Q: What surface of the target does this binder cover?

A: The target is 2-amino-4-hydroxy-6-hydroxymethyldihydropteridine pyrophosphokinase from Bacteroidales. The 68-residue minibinder lays its second and third helices across the target's C-terminal helices and loops and a neighbouring patch of strands. All structures here are predicted, and every verdict on binding is computed from them rather than measured.

Q: The target sequence is: MNKALLCIGTNEDTETNLRLCHQLLNSSFGEISYSDTSVTTPYGAHYKNDFLNQLAVVYTDQDKEKVHLQLKSIERQMGRESHDKEKGIVKIDIDLVIWNDEVLKPADISRRYIADLLPSLKK

The starting binder is: SQEEDEAEARRLEAEARAATDPNERGRILADLIILLEKMREKLGGRPDATIDSLTRQYQQAIVAAFLQ

In silico complex, binder last:
């Protein structure tokens, strides 16, 4: 049994895209729970809209590489396109931040908005 | 001031040790890392071995809290 922390972000059609993301994540992972959401103003000039953010905890018997591929597949199914970056659009980002005892994204775990969401994670 | 930052760091460390909810402990440890980043900026943003070491230590403590 593996435990993972995910960070989910979207800045376009945010409530709709987060709902679709939940449907796909729930389909892919039988044991998943979600934090509260938060809205943040993007840091830097090139993003177009505020972000809707959320954390998720996944328990799975799959290995890290398979989970990573599933997350990328969900991003593609949701229509993430290469030109979105030029428009400052993030339809969905799903990052694998912690895997078991391994920090995969050390810069992310100390960002203010992630820190503020941690207490709302369900046990 | 540096003295104020160091006092705040000690307060946050004590608060993290006292926290019984692992997710709240994780938040407090992240606050410590954020404070260390502010202290680094006040030192001109240069690499600092003590700040780097404490940052790694607090990152590992966040993971330990996550696994609880």
């Amino acid at each position: 049994m593996n435990k993972a922390l995910l960070c989910i972000g979207t800045n376009e059609d945010t409530e709709t895209n987060l709902r679709l993301c939940h449907q796909l994540l729930n389909s892919s992972f039988g044991e998943i729970s979600y934090s509260d959401t938060s809205v943040t103003t993007p840091y830097g000039a090139h993003y177009k809209n505020d972000f809707l953010n959320q954390l998720a905890v996944v328990y799975t018997d799959q290995d890290k590489e398979k989970v990573h591929l599933q997350l990328k597949s969900i991003e593609r199914q949701m229509g993430r396109e290469s030109h979105d970056k030029e428009k400052g659009i993030v339809k969905i980002d799903i990052d694998l931040v912690i895997w078991n005892d391994e920090v995969l994204k050390p810069a992310d775990i100390s960002r203010r908005y992630i820190a503020d969401l941690l207490p709302s994670l369900k046990k | 001031s540096q003295e104020e930052d160091e006092a705040e760091a000690r307060r946050l460390e004590a608060e993290a040790r006292a926290a019984t909810d692992p997710n709240e402990r994780g938040r407090i440890l992240a606050d410590l890392i954020i404070l260390l980043e502010k202290m680094r900026e006040k030192l001109g943003g240069r690499p600092d071995a003590t700040i780097d070491s404490l940052t790694r230590q607090y990152q590992q403590a966040i993971v330990a809290a996550f696994l609880q």

Each round mutates the template, the best binder so far. What does p.Ile34Val do in helix 2?

A: Ile34 rests against target Ser110 and Arg112. Computed binding goes down sharply. No reliable pose emerges; valine may be too short to reach these residues.

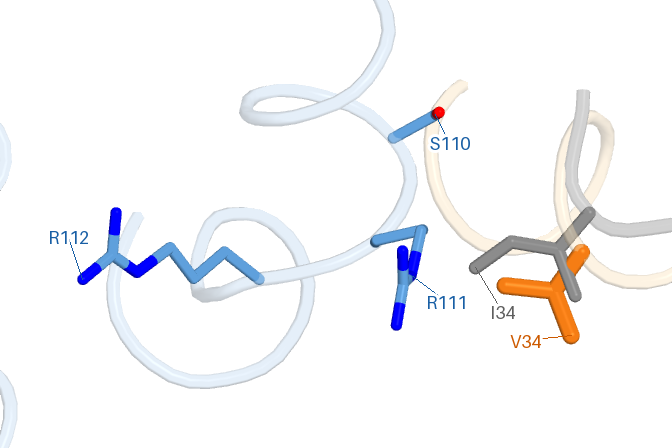
p.Ile34Val near target Ser110 and Arg112, with the old side chain gray, the new one orange and target residues blue. Only one of the repeated predictions is pictured each time, with dashes for its possible hydrogen bonds; a bond that most other predictions lack is treated as absent in the text.

Q: What about p.Val63Leu with p.Leu67Asn in helix 3?

A: Val63 touches target Ile98, Asp101 and Val103; Leu67 touches target Asn100 and Asp101. The modelled interface deteriorates. Leu63 keeps the same partners, while Asn67 trades packing for hydrogen bonds, which may not repay the cost of shedding water.

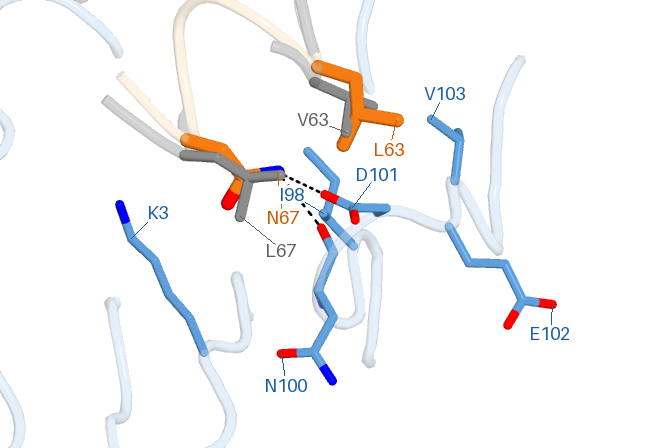
p.Val63Leu and p.Leu67Asn near target Ile98, Asn100, Asp101 and Val103.

Q: And p.Ala30Met, p.Asp31Lys and p.Leu43Met in helix 2?

A: Ala30 meets target Ala115, Asp31 forms a salt bridge with target Arg112, and Leu43 has no stable partner. This is a poorer predicted binder. Met30 adds target Ile109, Ile114 and Leu118, but Lys31 loses the bridge and Met43 stays unengaged. Either bulk or charge reversal could be responsible.

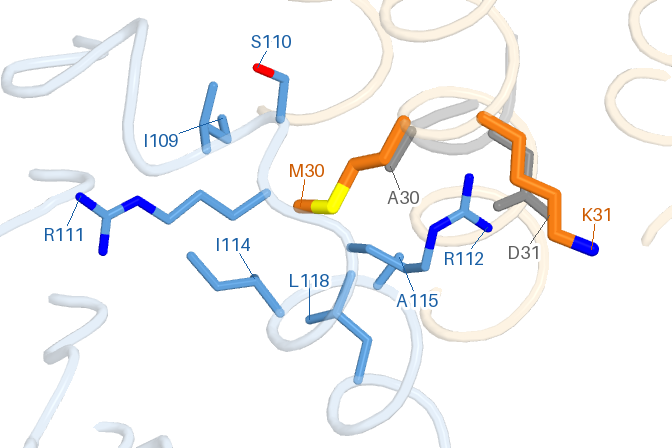
p.Ala30Met and p.Asp31Lys near target Ile109, Arg112 and Ala115.

Q: How do p.Glu24Trp, p.Ala30His and p.Gln59Glu fare?

A: Glu24 grazes target Pro119, Ala30 meets target Ala115, and Gln59, in helix 3, touches target Ile109. Computed binding goes down. Trp24 covers Pro119 and His30 hydrogen-bonds to Ile109's backbone, but binder Glu59 and Ile62 lose Ile109, perhaps outweighing those gains.

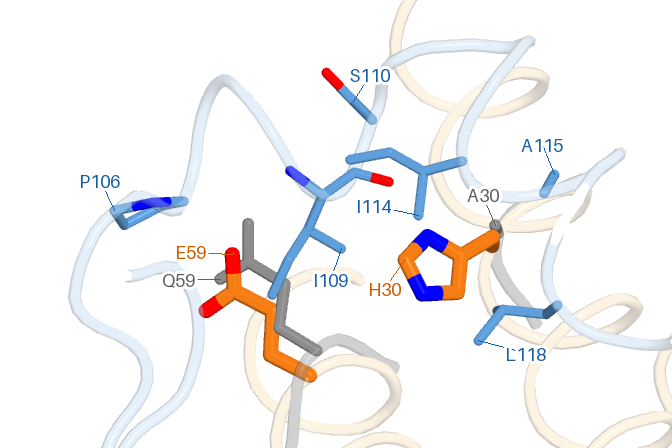
p.Ala30His and p.Gln59Glu near target Pro106, Ile109 and Ala115.

Q: What follows from p.Arg25Lys, p.Arg56Glu and p.Gln59Met?

A: Of these, only Gln59 holds the target, at Ile109. Computed binding is essentially unchanged, so the template stays. Met59 adds target Val103 and Pro106, possibly offset by packing lost at binder Val63 and Phe66.

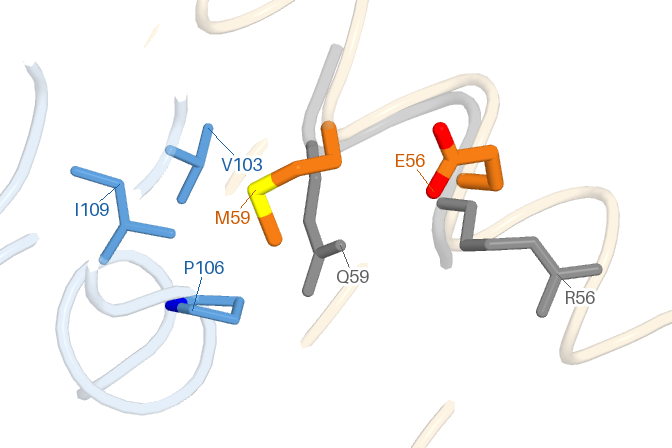
p.Gln59Met and p.Arg56Glu with target Val103, Pro106 and Ile109.

Q: And p.Glu24Leu, p.Ala30Leu and p.Gln60Arg?

A: Glu24 skims target Pro119, Ala30 meets target Ala115, and Gln60 brushes target Asp101 and Val103. The result is a far poorer predicted binder. Its placement is too uncertain for contacts to explain why.

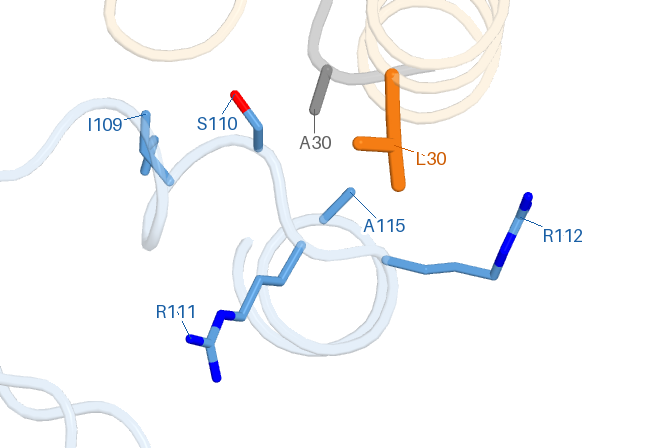
p.Ala30Leu near target Ile109, Ser110 and Ala115.

Q: What does p.Ile34Arg do?

A: Ile34 lies against target Ser110 and Arg112. The modelled interface improves greatly, and this becomes the template. Arg34 keeps both partners and hydrogen-bonds to Ser110's backbone. Its reach and that bond apparently outweigh the nearby positive charge of Arg112 and the loss of binder Asp31's salt bridge.

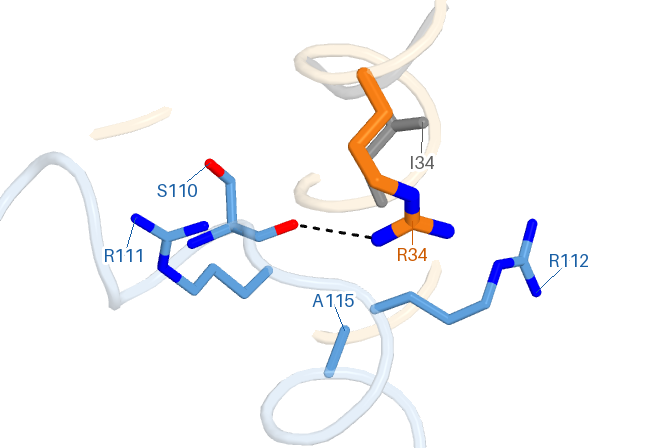
p.Ile34Arg near target Ser110 and Arg112.

Q: What about p.Pro22Asn, p.Glu24Leu and p.Arg27Lys, early in helix 2?

A: Pro22 is unengaged, Glu24 grazes target Pro119, and Arg27 lies across target Ala115, Asp116 and Pro119. Computed binding goes down steeply. The binder shifts and none of the new residues holds the target, suggesting that Arg27 supports the template's pose.

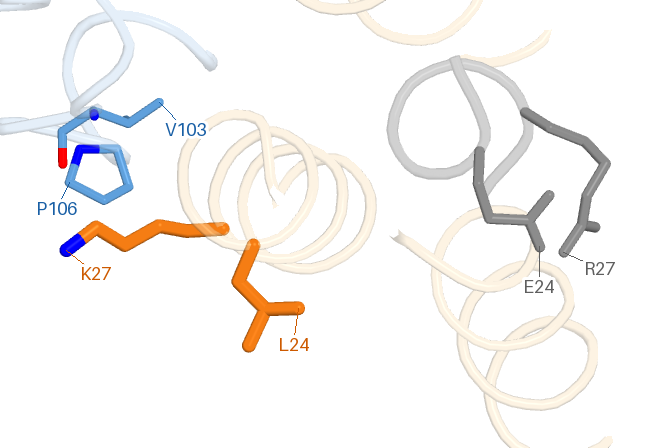
p.Arg27Lys and p.Glu24Leu with target Val103 and Pro106, the old binder overlaid on the new pose.

Q: And p.Asn23Asp, p.Ile33Pro and p.Leu67Ile?

A: Asn23 touches target Leu118 and Pro119 and bonds to target Leu121's backbone. Ile33 meets target Ser110, and Leu67 target Asn100 and Asp101. The modelled interface deteriorates badly. In a shifted pose, Asp23 loses the bond, Pro33 meets target Arg112, and Ile67 keeps only Asp101. Proline plausibly disrupts helix 2.

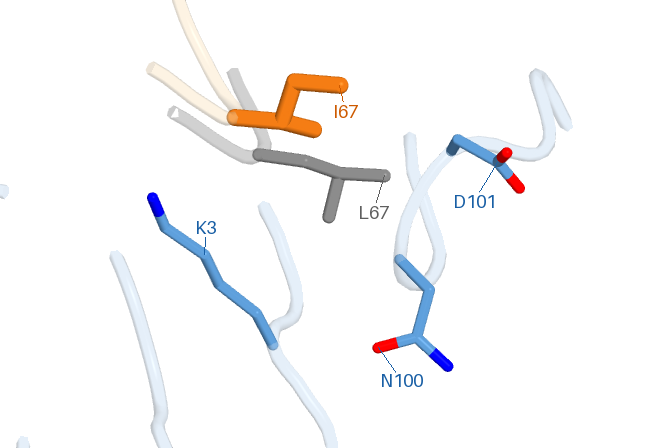
p.Leu67Ile near target Lys3, Asn100 and Asp101.

Q: How about p.Arg34Glu, p.Phe66Leu and p.Leu67Tyr?

A: Arg34 holds target Ser110 and Arg112. Phe66 covers target strand residues Lys3, Ala4, Leu5, Val57 and Ile98, with Leu67 on target Asn100 and Asp101. This is a much poorer predicted binder. The pose moves: Glu34 disengages, Leu66 goes to target Ala115 and Leu118, and Tyr67 covers only part of the strand patch. Two anchors are probably disturbed together.

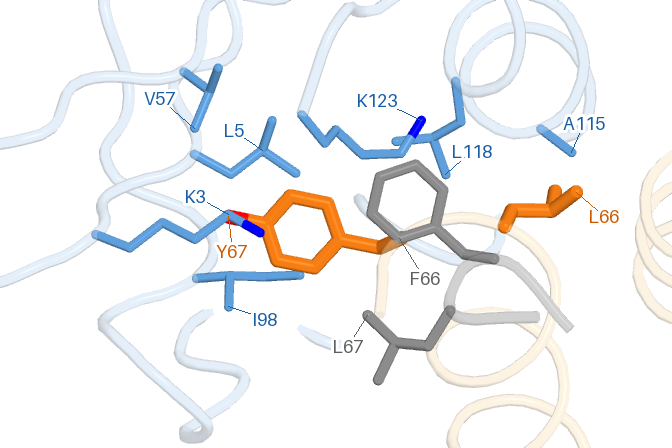
p.Phe66Leu and p.Leu67Tyr with target Leu5, Ile98 and Leu118, the old binder overlaid on the new pose.

Q: What comes of p.Ala30Gln with p.Ala65Trp?

A: Ala30 now touches target Ser110; Ala65, in helix 3, has no lasting contact. Computed binding goes down. Gln30 bonds to target Ala115's backbone and Trp65 reaches target Leu118, Leu121 and Lys123. However, the binder shifts and its Asn23 and Arg27 lose contacts, which may cost more.

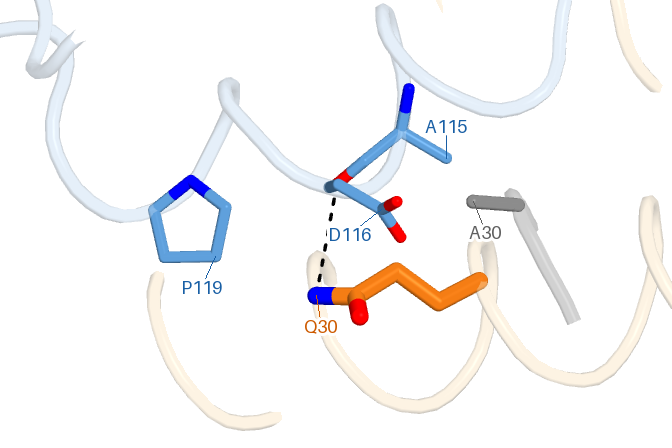
p.Ala30Gln with target Ala115, Asp116 and Pro119, the old binder overlaid on the new pose.

Q: And p.Ala30Gln alone?

A: Ala30 again starts against target Ser110. The modelled interface deteriorates severely, leaving no dependable pose. The milder loss in the previous round suggests that tryptophan at binder position 65 partly compensates.

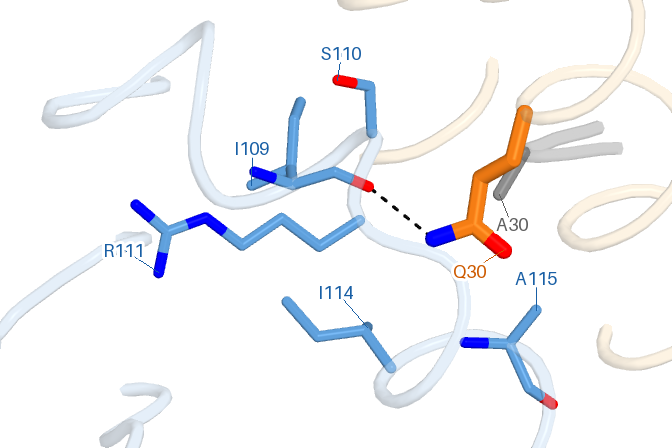
p.Ala30Gln near target Ile109, Ser110 and Ala115.

Q: What about p.Gly26Ala with p.Ala65Trp?

A: Gly26, in helix 2, scarcely reaches target Leu118, and Ala65 is unengaged. Computed binding goes up, and both mutations join the template. The binder resettles with Ala26 on Leu118, while Trp65 covers target Leu118, Leu121 and Lys123 and makes a backbone hydrogen bond to Lys123. Burying these leucines probably helps, and alanine may also steady the helix.

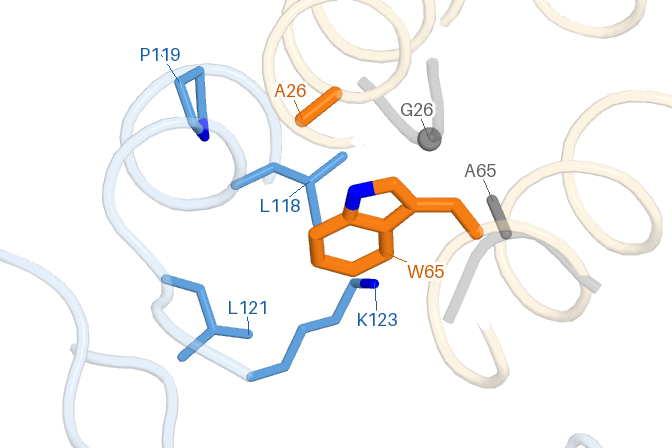
p.Ala65Trp and p.Gly26Ala near target Leu118, Leu121 and Lys123.

Q: How do p.Arg46Asp and p.Thr55Phe fare?

A: Arg46, in a binder loop, has no stable target partner; Thr55, in helix 3, grazes target Ser110. Computed binding goes down heavily. Phe55 rests on Ser110 and Asp46 stays unengaged, so the contacts leave this unexplained.

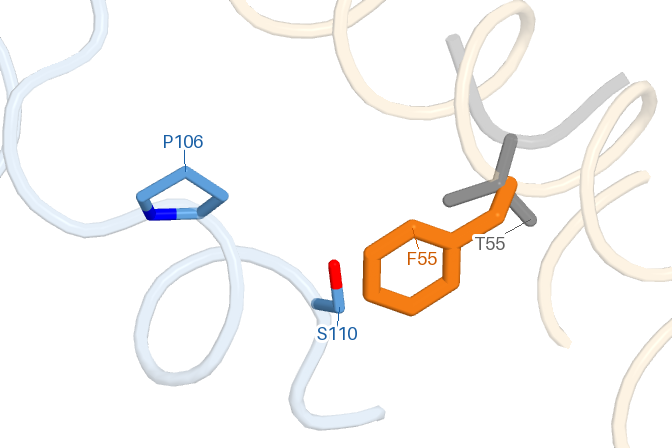
p.Thr55Phe near target Pro106 and Ser110.

Q: And p.Leu29Phe with p.Ala30Ser?

A: Leu29 brushes target Leu118, and Ala30 now sits on target Ala115 and Pro119. The pair gives a far poorer predicted binder. Phe29 finds no partner, Ser30 bonds to target Ile109's backbone, and the pose shifts. Losing nonpolar packing, including binder Ala26 on Leu118, may be why.

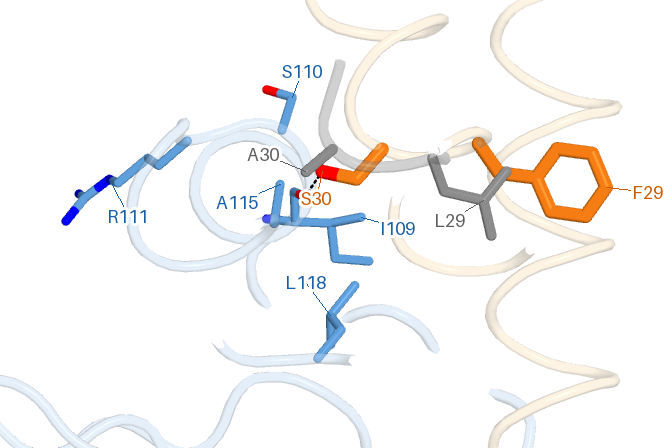
p.Ala30Ser and p.Leu29Phe with target Ile109, Ala115 and Leu118, the old binder overlaid on the new pose.

Q: What does p.Ala30Gln do on this template?

A: Ala30 contacts target Ala115 and Pro119. The modelled interface deteriorates sharply. No trustworthy pose is available to show the cause.

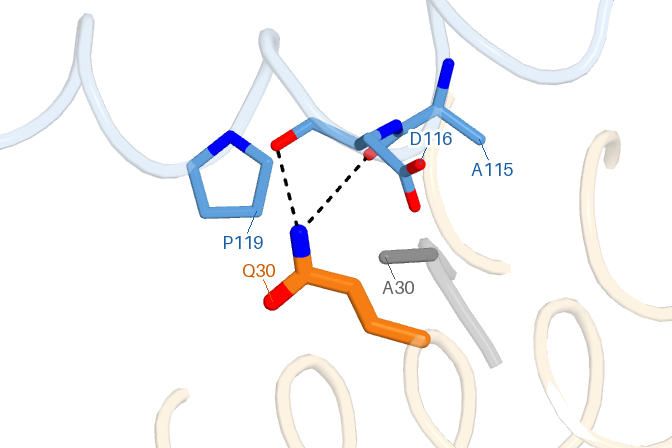
p.Ala30Gln near target Ala115, Asp116 and Pro119.

Q: And p.Ala30Gln together with p.Asp52Arg and p.Thr55Phe?

A: Ala30 has those same partners, Asp52 in helix 3 has none, and Thr55 skims target Ser110. This is a better predicted binder, and all three enter the template. Gln30 bonds to target Ala115's backbone and touches target Asp116, Phe55 meets Ser110, and Arg52 stays unengaged. Since Gln30 and Phe55 each appear in earlier losses, the gain seems to depend on the combination; the contacts do not explain Arg52's part.

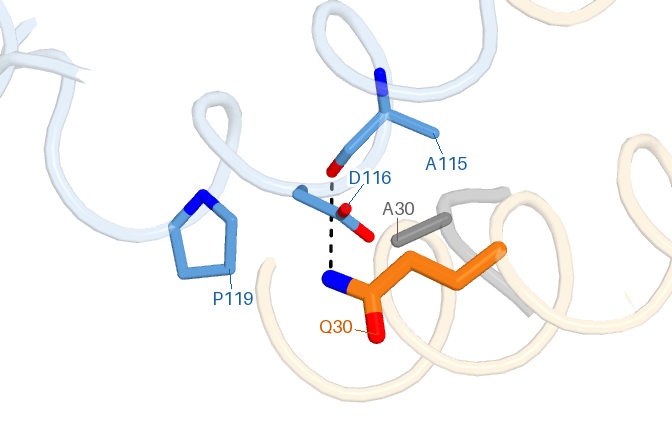
p.Ala30Gln beside target Ala115, Asp116 and Pro119.

Q: What about p.Gln59Arg?

A: Gln59 touches target Pro106 and Ile109 and hydrogen-bonds to target Ser110. Computed binding goes down. Arg59 keeps these contacts, but binder Ile33 and Tyr58 lose Ser110, so the longer side chain may unsettle nearby packing.

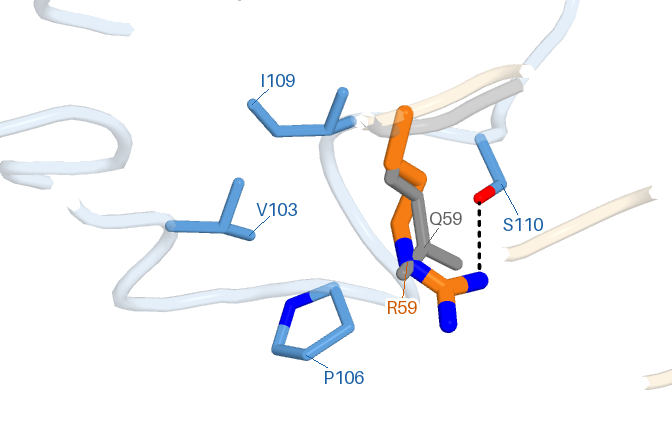
p.Gln59Arg near target Pro106, Ile109 and Ser110.

Q: And p.Asn23Tyr, p.Arg34Lys and p.Phe55Ser?

A: Asn23 grazes target Pro119, Arg34 lies against target Arg112 and now salt-bridges target Asp116, and Phe55 meets target Ser110. The modelled interface deteriorates. Tyr23 gains target Ala115, Leu118 and Pro119, but binder Ala26 loses its packing. Ser55 disengages, and Lys34 sits near Arg112 without the bridge, probably leaving repulsion uncompensated.

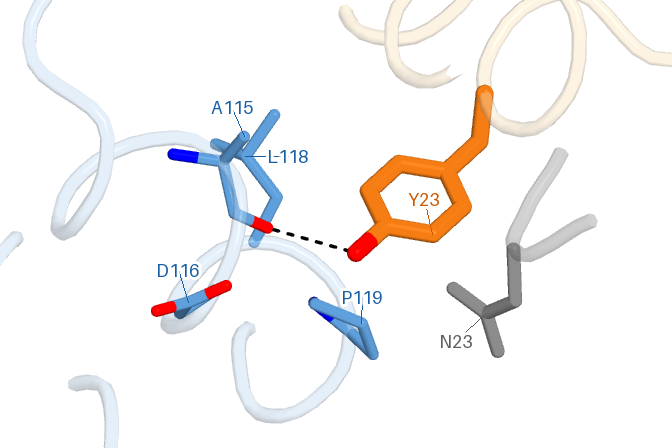
p.Asn23Tyr near target Ala115, Leu118 and Pro119.

Q: Which design is best overall?

A: The template carrying p.Gly26Ala, p.Ala30Gln, p.Ile34Arg, p.Asp52Arg, p.Thr55Phe and p.Ala65Trp. It is a far better predicted binder than the start, with a confidently modelled interface.

Its sequence is: SQEEDEAEARRLEAEARAATDPNERARILQDLIRLLEKMREKLGGRPDATIRSLFRQYQQAIVAWFLQ

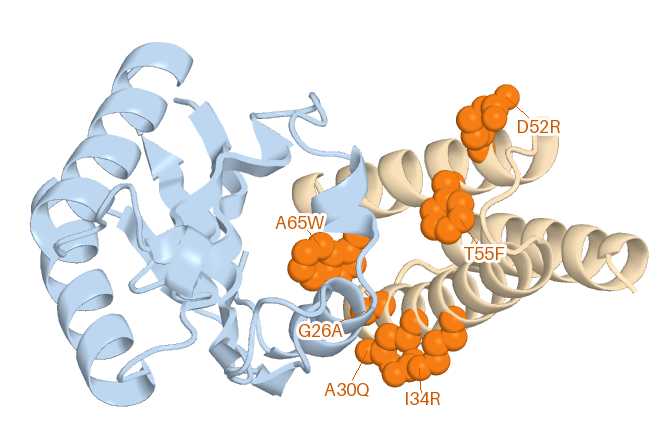
The whole final complex, with the target pale blue, the binder pale orange and side chains that differ from the start as orange spheres.

Q: What does this target want from a binder?

A: On helix 3, the predictions favor mostly nonpolar packing: aromatic Phe66 on the target's strands, Trp65 on target Leu118 and Leu121, and aliphatic Val63 and Leu67 around target Asp101. Binder Phe55, Tyr58, Ile62 and neutral Gln59 cover target Ile109 and Ser110.

On helix 2, they favor small Ala26 against target Leu118 and Pro119, Ile33 and acidic Glu37 against target Arg112, and long Arg34, the clearest single gain, which ends up paired with target Asp116. Binder position 30 is sensitive: replacing alanine succeeds only as glutamine alongside Arg52 and Phe55.

They disfavor valine at binder position 34 and arginine at 59. Less certainly, because those mutations come in groups, they argue against proline within helix 2, replacing Phe66, and trading Leu67's packing for polar contacts.